F77 is a bulky aromatic residue on a strand of the target, with a second phenylalanine, F78, beside it. Two acids, D14 and D15, lie on a nearby helix, and a loop carries K49, H50, D52 and V53. What should a binder place against such a mixed surface?

The target is ParE, the toxin of the ParDE toxin-antitoxin system, here from Archaea; the sequence may be one domain of it. The binder is a nanobody, which meets its target mainly through three loops, CDR1, CDR2 and CDR3. Nobody has measured binding here: the structures and the outcomes are all computed.

Target sequence: MASGDQKFEVFLSDDALAALNGLDKPLRERVKKRLEALAMLRPARTLKKHPDVWVLEIGDYRALYLINKVAKTRTVFFIGSHKG

Starting nanobody: DVQLVESGGGLVQPGGSLRLSCAYSGSSFSFMIVDWYRQAPGKERELVAGILFARDIPADSTNYADSVKGRFTISRDSAKNTVYLQMNSLKPEDTAVYYCNAVLYMGVNEDDYWGQGTQVTVSS

Here is the predicted structure of the unmutated complex.
């Protein structure tokens, strides 16, 4: 199993970064910690209609990201409340 | 609310080309997923092509049904709030009503929106 041995560089789009920085500090730090885990995390879920779009669940929030296996990057392009 | 308006359908001979447009209204979206579906008479609606794009990510994520790969291309022009479906090498089996569908986050729920459809007829 190779996914746990691979390290990816994690980037946030400008919009994802703005969303992260808009969170209250305790929540922002919790979300940041989960996003840092994307460097080593085994991807598990995609959007139903878009199997190239990956989902990280963070409590009531989710982060959407793309994986580039050649560049070894994971780019978070959306962070938002799953329930508002 | 978001409104979607398809255009560009019509009658074309086999081997011909058409470009469909899906114009969307609304603003303040950090990302958008727009899919093209089609439905022929007596058949279920099927996914043709989809595109995901975000305001500040340079590369779009696209996907295609196997039956259209190499012939159809989905693209967008966000300055015009429009997604395009370029359809080349059209075949009679491509005859259908084509619908665009947008998936957005609008508050607490992920909602999808549908256009009214545009007819594409490929006659032999």
């Amino acid at each position: 199993m190779a996914s746990g041995d691979q390290k990816f560089e994690v980037f946030l789009s400008d919009d994802a970064l703005a969303a992260l920085n808009g969170l209250d500090k305790p929540l922002r730090e919790r979300v940041k910690k989960r996003l840092e885990a994307l460097a080593m995390l085994r991807p598990a879920r995609t959007l139903k209609k878009h199997p190239d779009v990956w989902v990280l669940e963070i409590g009531d929030y989710r982060a959407l990201y793309l994986i580039n296996k050649v560049a070894k990057t994971r780019t978070v392009f959306f962070i938002g409340s799953h329930k508002g | 609310d978001v409104q979607l308006v398809e255009s560009g359908g019509g009658l074309v001979q086999p081997g011909g080309s058409l470009r469909l447009s899906c114009a969307y209204s609304g603003s303040s979206f950090s990302f958008m997923i727009v899919d093209w579906y089609r439905q022929a008479p007596g058949k279920e609606r099927e996914l043709v092509a989809g595109i995901l794009f975000a305001r500040d990510i340079p590369a779009d994520s696209t996907n295609y049904a196997d039956s259209v790969k190499g012939r159809f291309t989905i693209s967008r022009d966000s300055a015009k709030n429009t997604v395009y479906l370029q359809m080349n090498s059209l075949k009679p089996e491509d005859t259908a009503v084509y619908y665009c569908n947008a998936v957005l986050y609008m508050g607490v729920n992920e909602d999808d929106y549908w256009g009214q459809g545009t007819q594409v007829t490929v006659s032999s």

Residues are numbered sequentially along each chain. The starting nanobody has no dependable modelled placement on the target, so its contacts cannot be read. It is the first "best design so far".

## Variant 1: positions 56 and 107

Problem: The mutations are D to R at position 56, in CDR2, and G to T at position 107, in CDR3. Does a positive charge in place of a negative one help, alongside a bulkier CDR3 residue?

Solution: With D56R and G107T, predicted binding is weaker, and the best design so far stays as it is. Neither the old nor the new residues have a trustworthy placement, so contacts do not explain the result, and the two mutations cannot be separated.

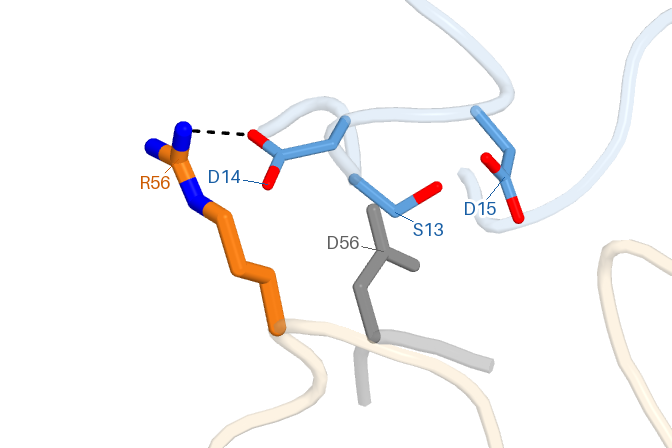
The D56R mutation near target residues S13, D14 and D15, with the old side chain gray, the new one orange and the target's residues blue. These views use one predicted model apiece and draw its polar contacts as dashes; some don't hold up in repeat predictions, and the text doesn't count them.

## Variant 2: positions 56 and 108

Problem: Now D becomes G at position 56, removing the side chain, and V becomes T at position 108 in CDR3, trading a greasy group for a more polar one of similar size. What changes?

Solution: D56G with V108T leaves predicted binding about level, and neither mutation is kept. The placement is still unreliable before and after, so no contact accounts for this.

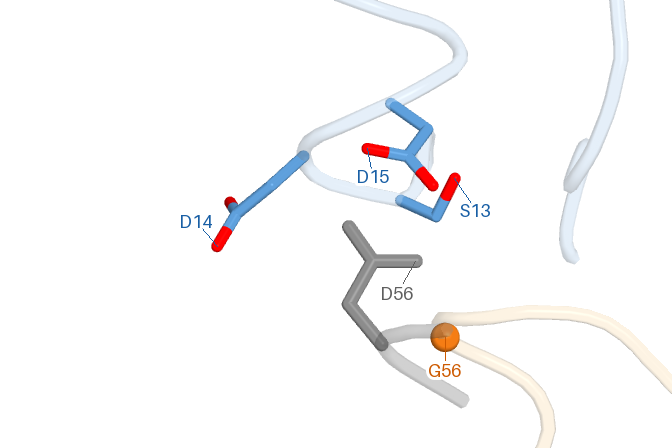
The D56G mutation near target residues S13, D14 and D15.

## Variant 3: positions 31 and 105

Problem: F to W at position 31, in CDR1, enlarges an aromatic side chain. Y to Q at position 105, in CDR3, removes one. Is the exchange worthwhile?

Solution: The pair F31W and Y105Q is computed to be unfavorable, so the best design so far is unchanged. No reliable pose exists on either side of the comparison, which leaves the cause open and the blame unassigned.

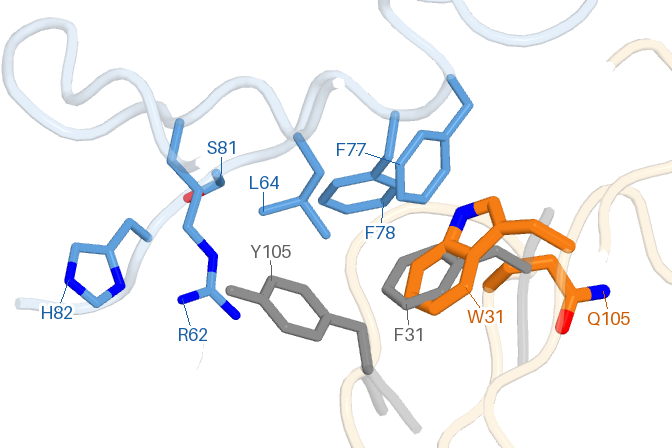
The F31W and Y105Q mutations near target residues R62, L64, F77, F78, S81 and H82.

## Variant 4: positions 52 and 56

Problem: Two CDR2 mutations come together: L to M at position 52, greasy for greasy, and D to N at position 56, which removes a charge but keeps a polar group. How does the design fare?

Solution: Predicted binding is weaker with L52M and D56N, and both are dropped. These look like mild changes, but without a dependable pose the contacts cannot say which one matters.

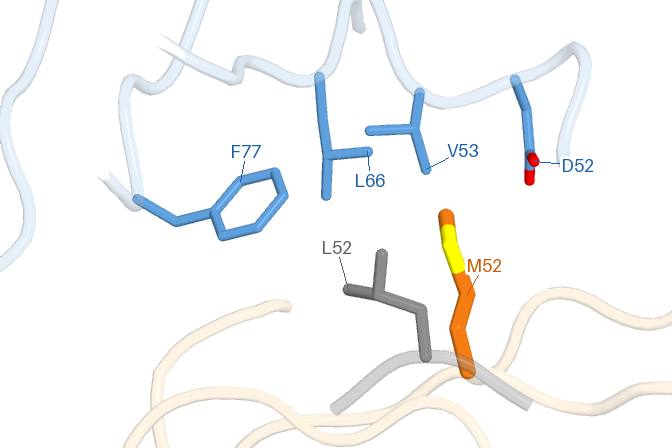
The L52M mutation near target residues D52, V53, L66 and F77.

## Variant 5: positions 51 and 57

Problem: Two isoleucines of CDR2 become polar: I to E at position 51 and I to H at position 57. Can this loop spare them?

Solution: I51E with I57H is computed to be unfavorable, and the best design so far stands. One plausible reason is the loss of two greasy side chains at once, but the pose is too uncertain to show what either residue touches.

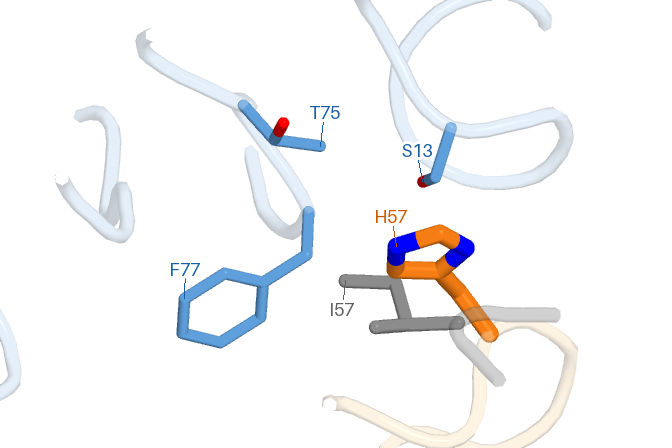
The I57H mutation near target residues S13, T75 and F77.

## Variant 6: position 108

Problem: A single mutation, V to W at position 108, puts a large aromatic group in CDR3. Does the added bulk find a use?

Solution: V108W makes no real difference to predicted binding and is not carried forward. As the modelled placement remains unreliable, no contact can be credited to the tryptophan.

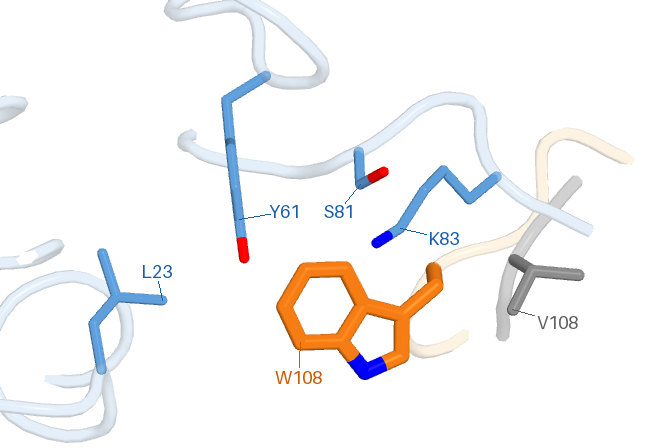
The V108W mutation, with the old binder laid onto the new pose, near target residues L23, Y61, S81 and K83.

## Variant 7: position 59

Problem: At the end of CDR2, A becomes Y at position 59. A tiny side chain gives way to a large aromatic one with a hydroxyl group. What follows?

Solution: A59Y is predicted to bind more strongly, and it becomes part of the best design so far. The alanine has no readable contact, whereas Y59 rests against the target's L66. The ring probably offers greasy surface that alanine lacks.

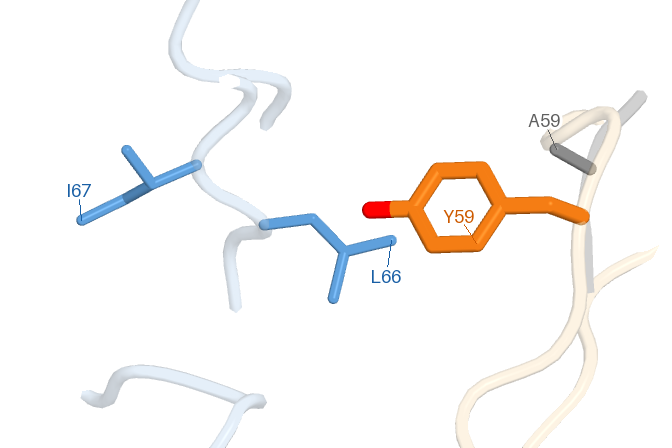
The A59Y mutation near target residues L66 and I67.

## Variant 8: positions 53 and 56

Problem: With Y59 in place, F becomes I at position 53 and D becomes G at position 56, both in CDR2. Does the loop miss either side chain?

Solution: Predicted binding holds about steady with F53I and D56G, and neither is kept. Position 53 has no lasting target contact before or after. D56 hydrogen-bonds to the backbone of D14 and D15 but also sits close to their negative charges; G56 makes only slight contact with S13 and T75. Relief from like charges may offset the lost bonds, though other contacts shift too: L52 loses H50 and V53, while P58 gains T75.

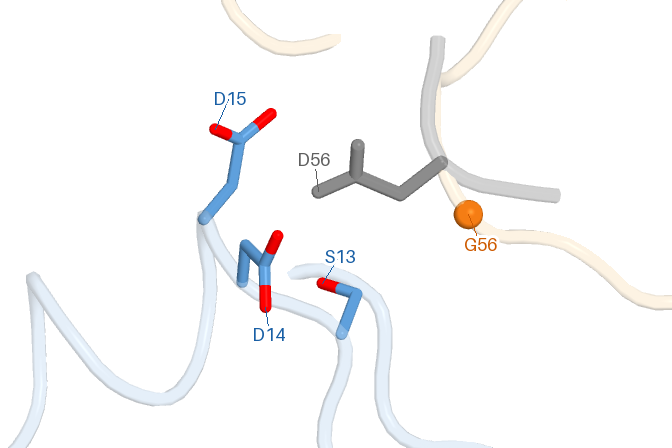
The D56G mutation near target residues S13, D14 and D15.

## Variant 9: positions 52 and 59

Problem: L to F at position 52 and Y to W at position 59 both enlarge CDR2 side chains. Is bigger better?

Solution: L52F with Y59W is computed to be unfavorable, so L52 and Y59 remain. In the best design so far, L52 lies against H50, V53 and F77, and Y59 against L66. The variant has no dependable pose. Extra size may fit poorly, but the two mutations cannot be told apart.

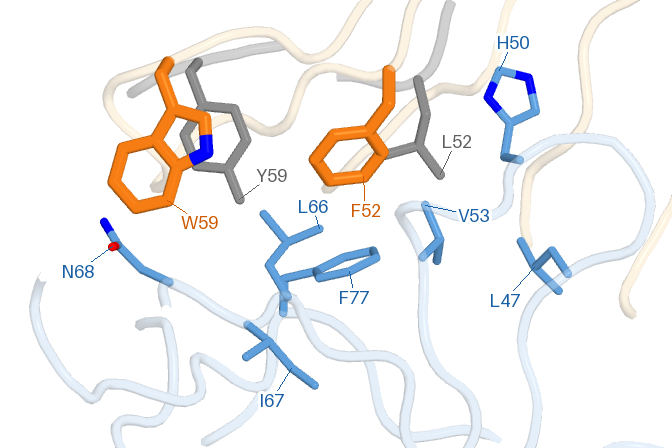
The L52F and Y59W mutations near target residues L47, H50, V53, L66, I67, N68 and F77.

## Variant 10: positions 30 and 109

Problem: S becomes I at position 30 in CDR1, small and polar to greasy, while N becomes G at position 109 in CDR3, losing its side chain. What does the pair do?

Solution: Predicted binding is far stronger with S30I and N109G, and both join the best design so far. S30 touches only D15; I30 touches D15 and F78, a greasy match that may help. G109 brushes K83 and G84 where N109 has no steady contact, and G107 gains a backbone-to-backbone hydrogen bond with S81. The pair shares the credit.

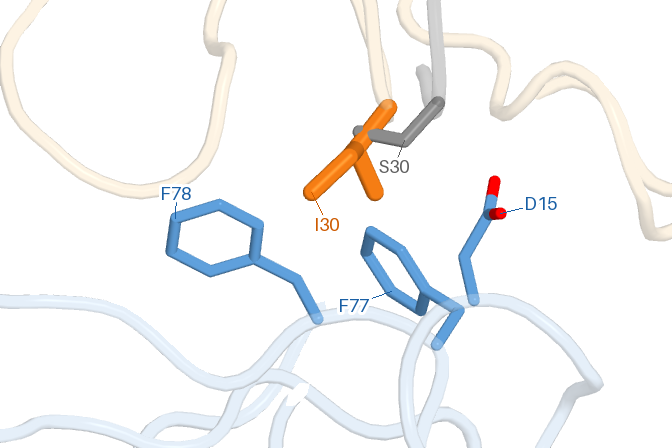
The S30I mutation near target residues D15, F77 and F78.

## Variant 11: position 52

Problem: L to E at position 52 puts a negative charge in the middle of CDR2. Can it pay its way near H50?

Solution: L52E gives weaker predicted binding and is rejected. L52 contacts H50, V53 and F77; E52 gains a hydrogen bond to H50 but loses the other two, and the whole pose shifts. A charged group is probably a poor substitute beside greasy V53 and F77.

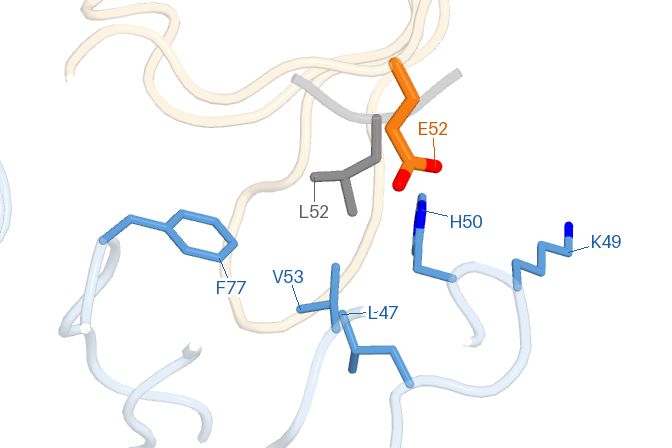
The L52E mutation near target residues L47, K49, H50, V53 and F77.

## Variant 12: position 31

Problem: F to P at position 31 replaces CDR1's aromatic ring with a smaller, rigid, non-aromatic one. Does the loop cope?

Solution: F31P is computed to be highly unfavorable, and F31 stays. The phenylalanine lies against L64, F77 and F78, while P31 has no steady target contact. I30 also loses F78, and L52 loses V53. The missing aromatic surface likely accounts for much of the drop.

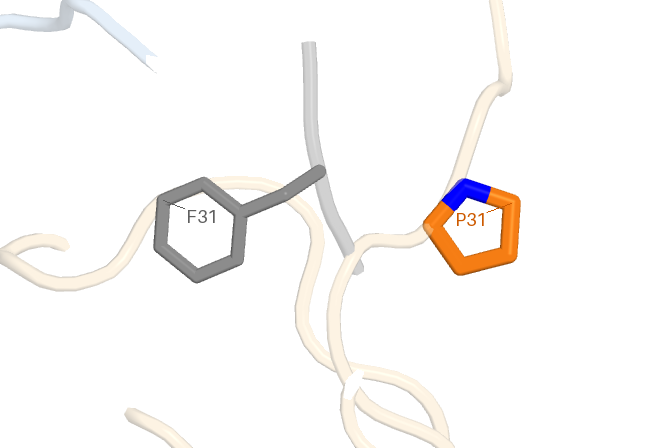
The F31P mutation, with the old binder laid onto the new pose and no target residue close enough to be drawn.

## Variant 13: positions 59 and 110

Problem: Y returns to A at position 59, and E becomes R at position 110 in CDR3, reversing a charge. What is the net effect?

Solution: Predicted binding is weaker for Y59A with E110R, and neither is adopted. Y59 hydrogen-bonds to D52 and contacts D52 and L66; A59 only grazes L66. Position 110 has no steady contact either way. Losing the tyrosine is the likelier cause, in keeping with the earlier gain from A59Y alone, but this pair does not prove it.

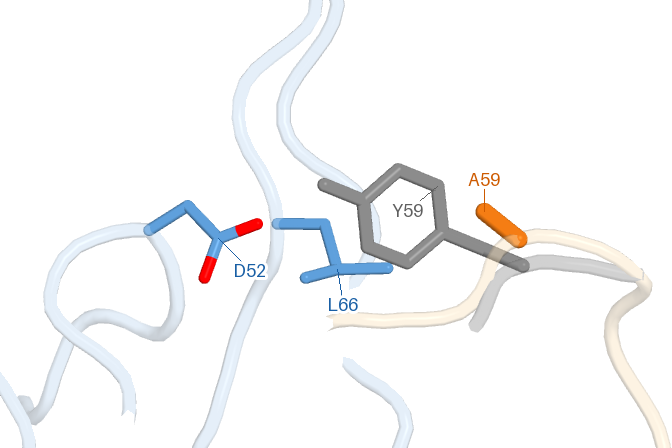
The Y59A mutation near target residues D52 and L66.

## Variant 14: position 31

Problem: F to Y at position 31 keeps the ring and adds a hydroxyl group. Does the extra polar group matter?

Solution: F31Y is predicted to bind about equally well, so the best design so far keeps F31. Both side chains contact L64, F77 and F78. The shared ring presumably does the work, with the hydroxyl adding little.

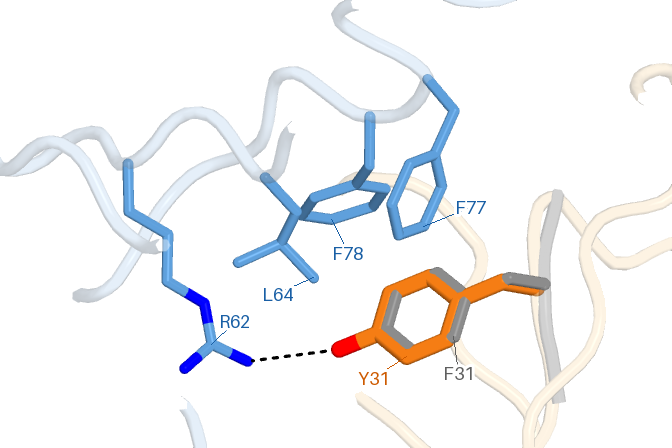
The F31Y mutation near target residues R62, L64, F77 and F78.

## Variant 15: positions 31 and 109

Problem: F becomes Q at position 31, aromatic to polar, and G becomes I at position 109, gaining a bulky side chain. How does this pair rank?

Solution: F31Q with G109I is computed to be strongly unfavorable, and both are discarded. The contacts of F31 with L64, F77 and F78 no longer appear in any dependable pose. Losing the ring probably hurts, as F31P suggests, but the share owed to I109 is unknown.

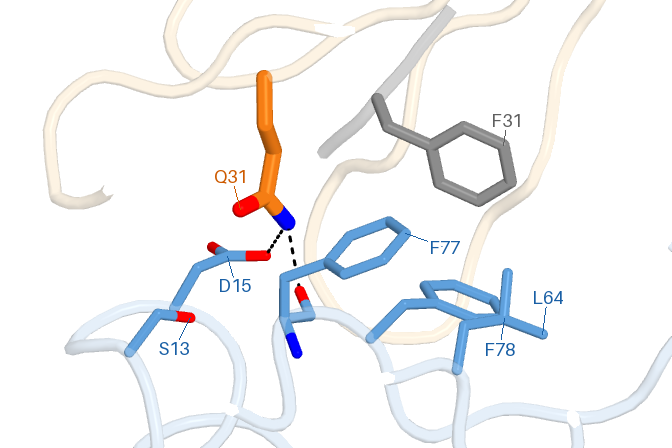
The F31Q mutation near target residues S13, D15, L64, F77 and F78.

## Variant 16: position 52

Problem: L to H at position 52 brings in a polar ring that can hydrogen-bond. Is that a fair trade for leucine?

Solution: Predicted binding is much weaker with L52H, and L52 stays. H52 gains hydrogen bonds to H50 and D52 and still touches H50 and V53, but it loses F77. New polar bonds apparently do not repay the lost greasy contact.

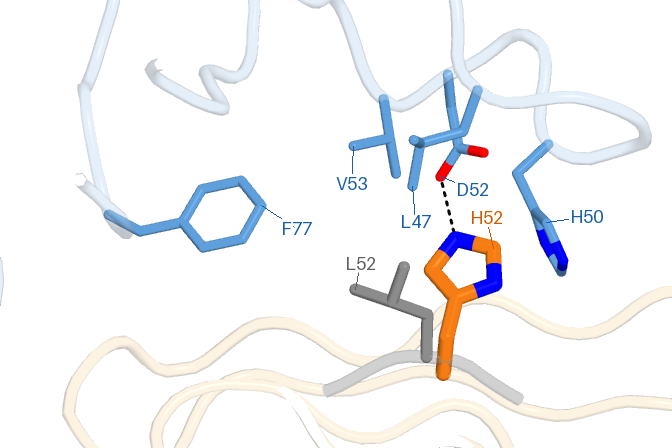
The L52H mutation near target residues L47, H50, D52, V53 and F77.

## Variant 17: positions 50 and 54

Problem: In CDR2, G becomes S at position 50, adding a small hydroxyl group, and A becomes P at position 54, adding greasy bulk and stiffness. What do they do together?

Solution: G50S with A54P is computed to be favorable, and both are carried forward. G50 just grazes H50, whereas S50 hydrogen-bonds to it. Position 54 contacts F77 before and after. The new polar bond may help, though the two mutations are not separated, and hydrogen bonds from Y37 to K49 and N63 to H50 disappear.

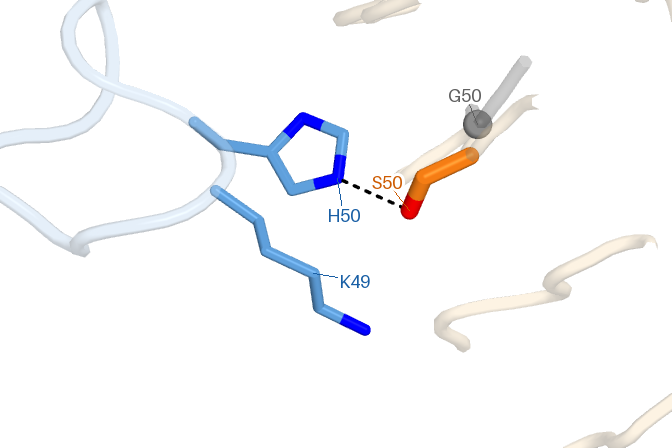
The G50S mutation near target residues K49 and H50.

## The final design

The overall best is this last variant, carrying S30I, G50S, A54P, A59Y and N109G. Its predicted binding is far stronger than the starting nanobody's, and its modelled pose is now dependable.

Final nanobody: DVQLVESGGGLVQPGGSLRLSCAYSGSSFIFMIVDWYRQAPGKERELVASILFPRDIPYDSTNYADSVKGRFTISRDSAKNTVYLQMNSLKPEDTAVYYCNAVLYMGVGEDDYWGQGTQVTVSS

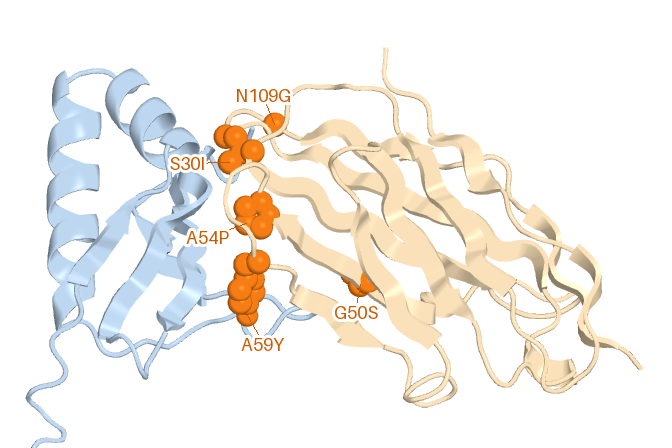
The whole final complex, with the target pale blue, the binder pale orange and the side chains that differ from the start shown as orange spheres.

## What this target wants from a binder

The predictions favor an aromatic ring at position 31, against L64, F77 and F78. Phenylalanine and tyrosine serve equally; proline fails badly, and glutamine does so in a pair. Tryptophan is unproven, since it was tried only alongside Y105Q. Nearby, isoleucine at 30 reaches F78, though its benefit is tied to N109G.

At position 52 they favor leucine, touching H50, V53 and F77. Glutamate and histidine both lose ground despite new hydrogen bonds, while methionine and phenylalanine appear only in losing pairs. Tyrosine suits position 59, where it meets L66 and D52. Serine at 50 and proline at 54 do well as a pair, against H50 and F77.

Charge also has its place: in the final model, binder D35 pairs with K49 and binder R55 with D15. D56 bonds to the backbone of D14 and D15 but crowds their like charges, and glycine there costs little in either pair tried. Position 108 tolerates change. The main things to avoid are polar or charged replacements for L52 and loss of the ring at 31.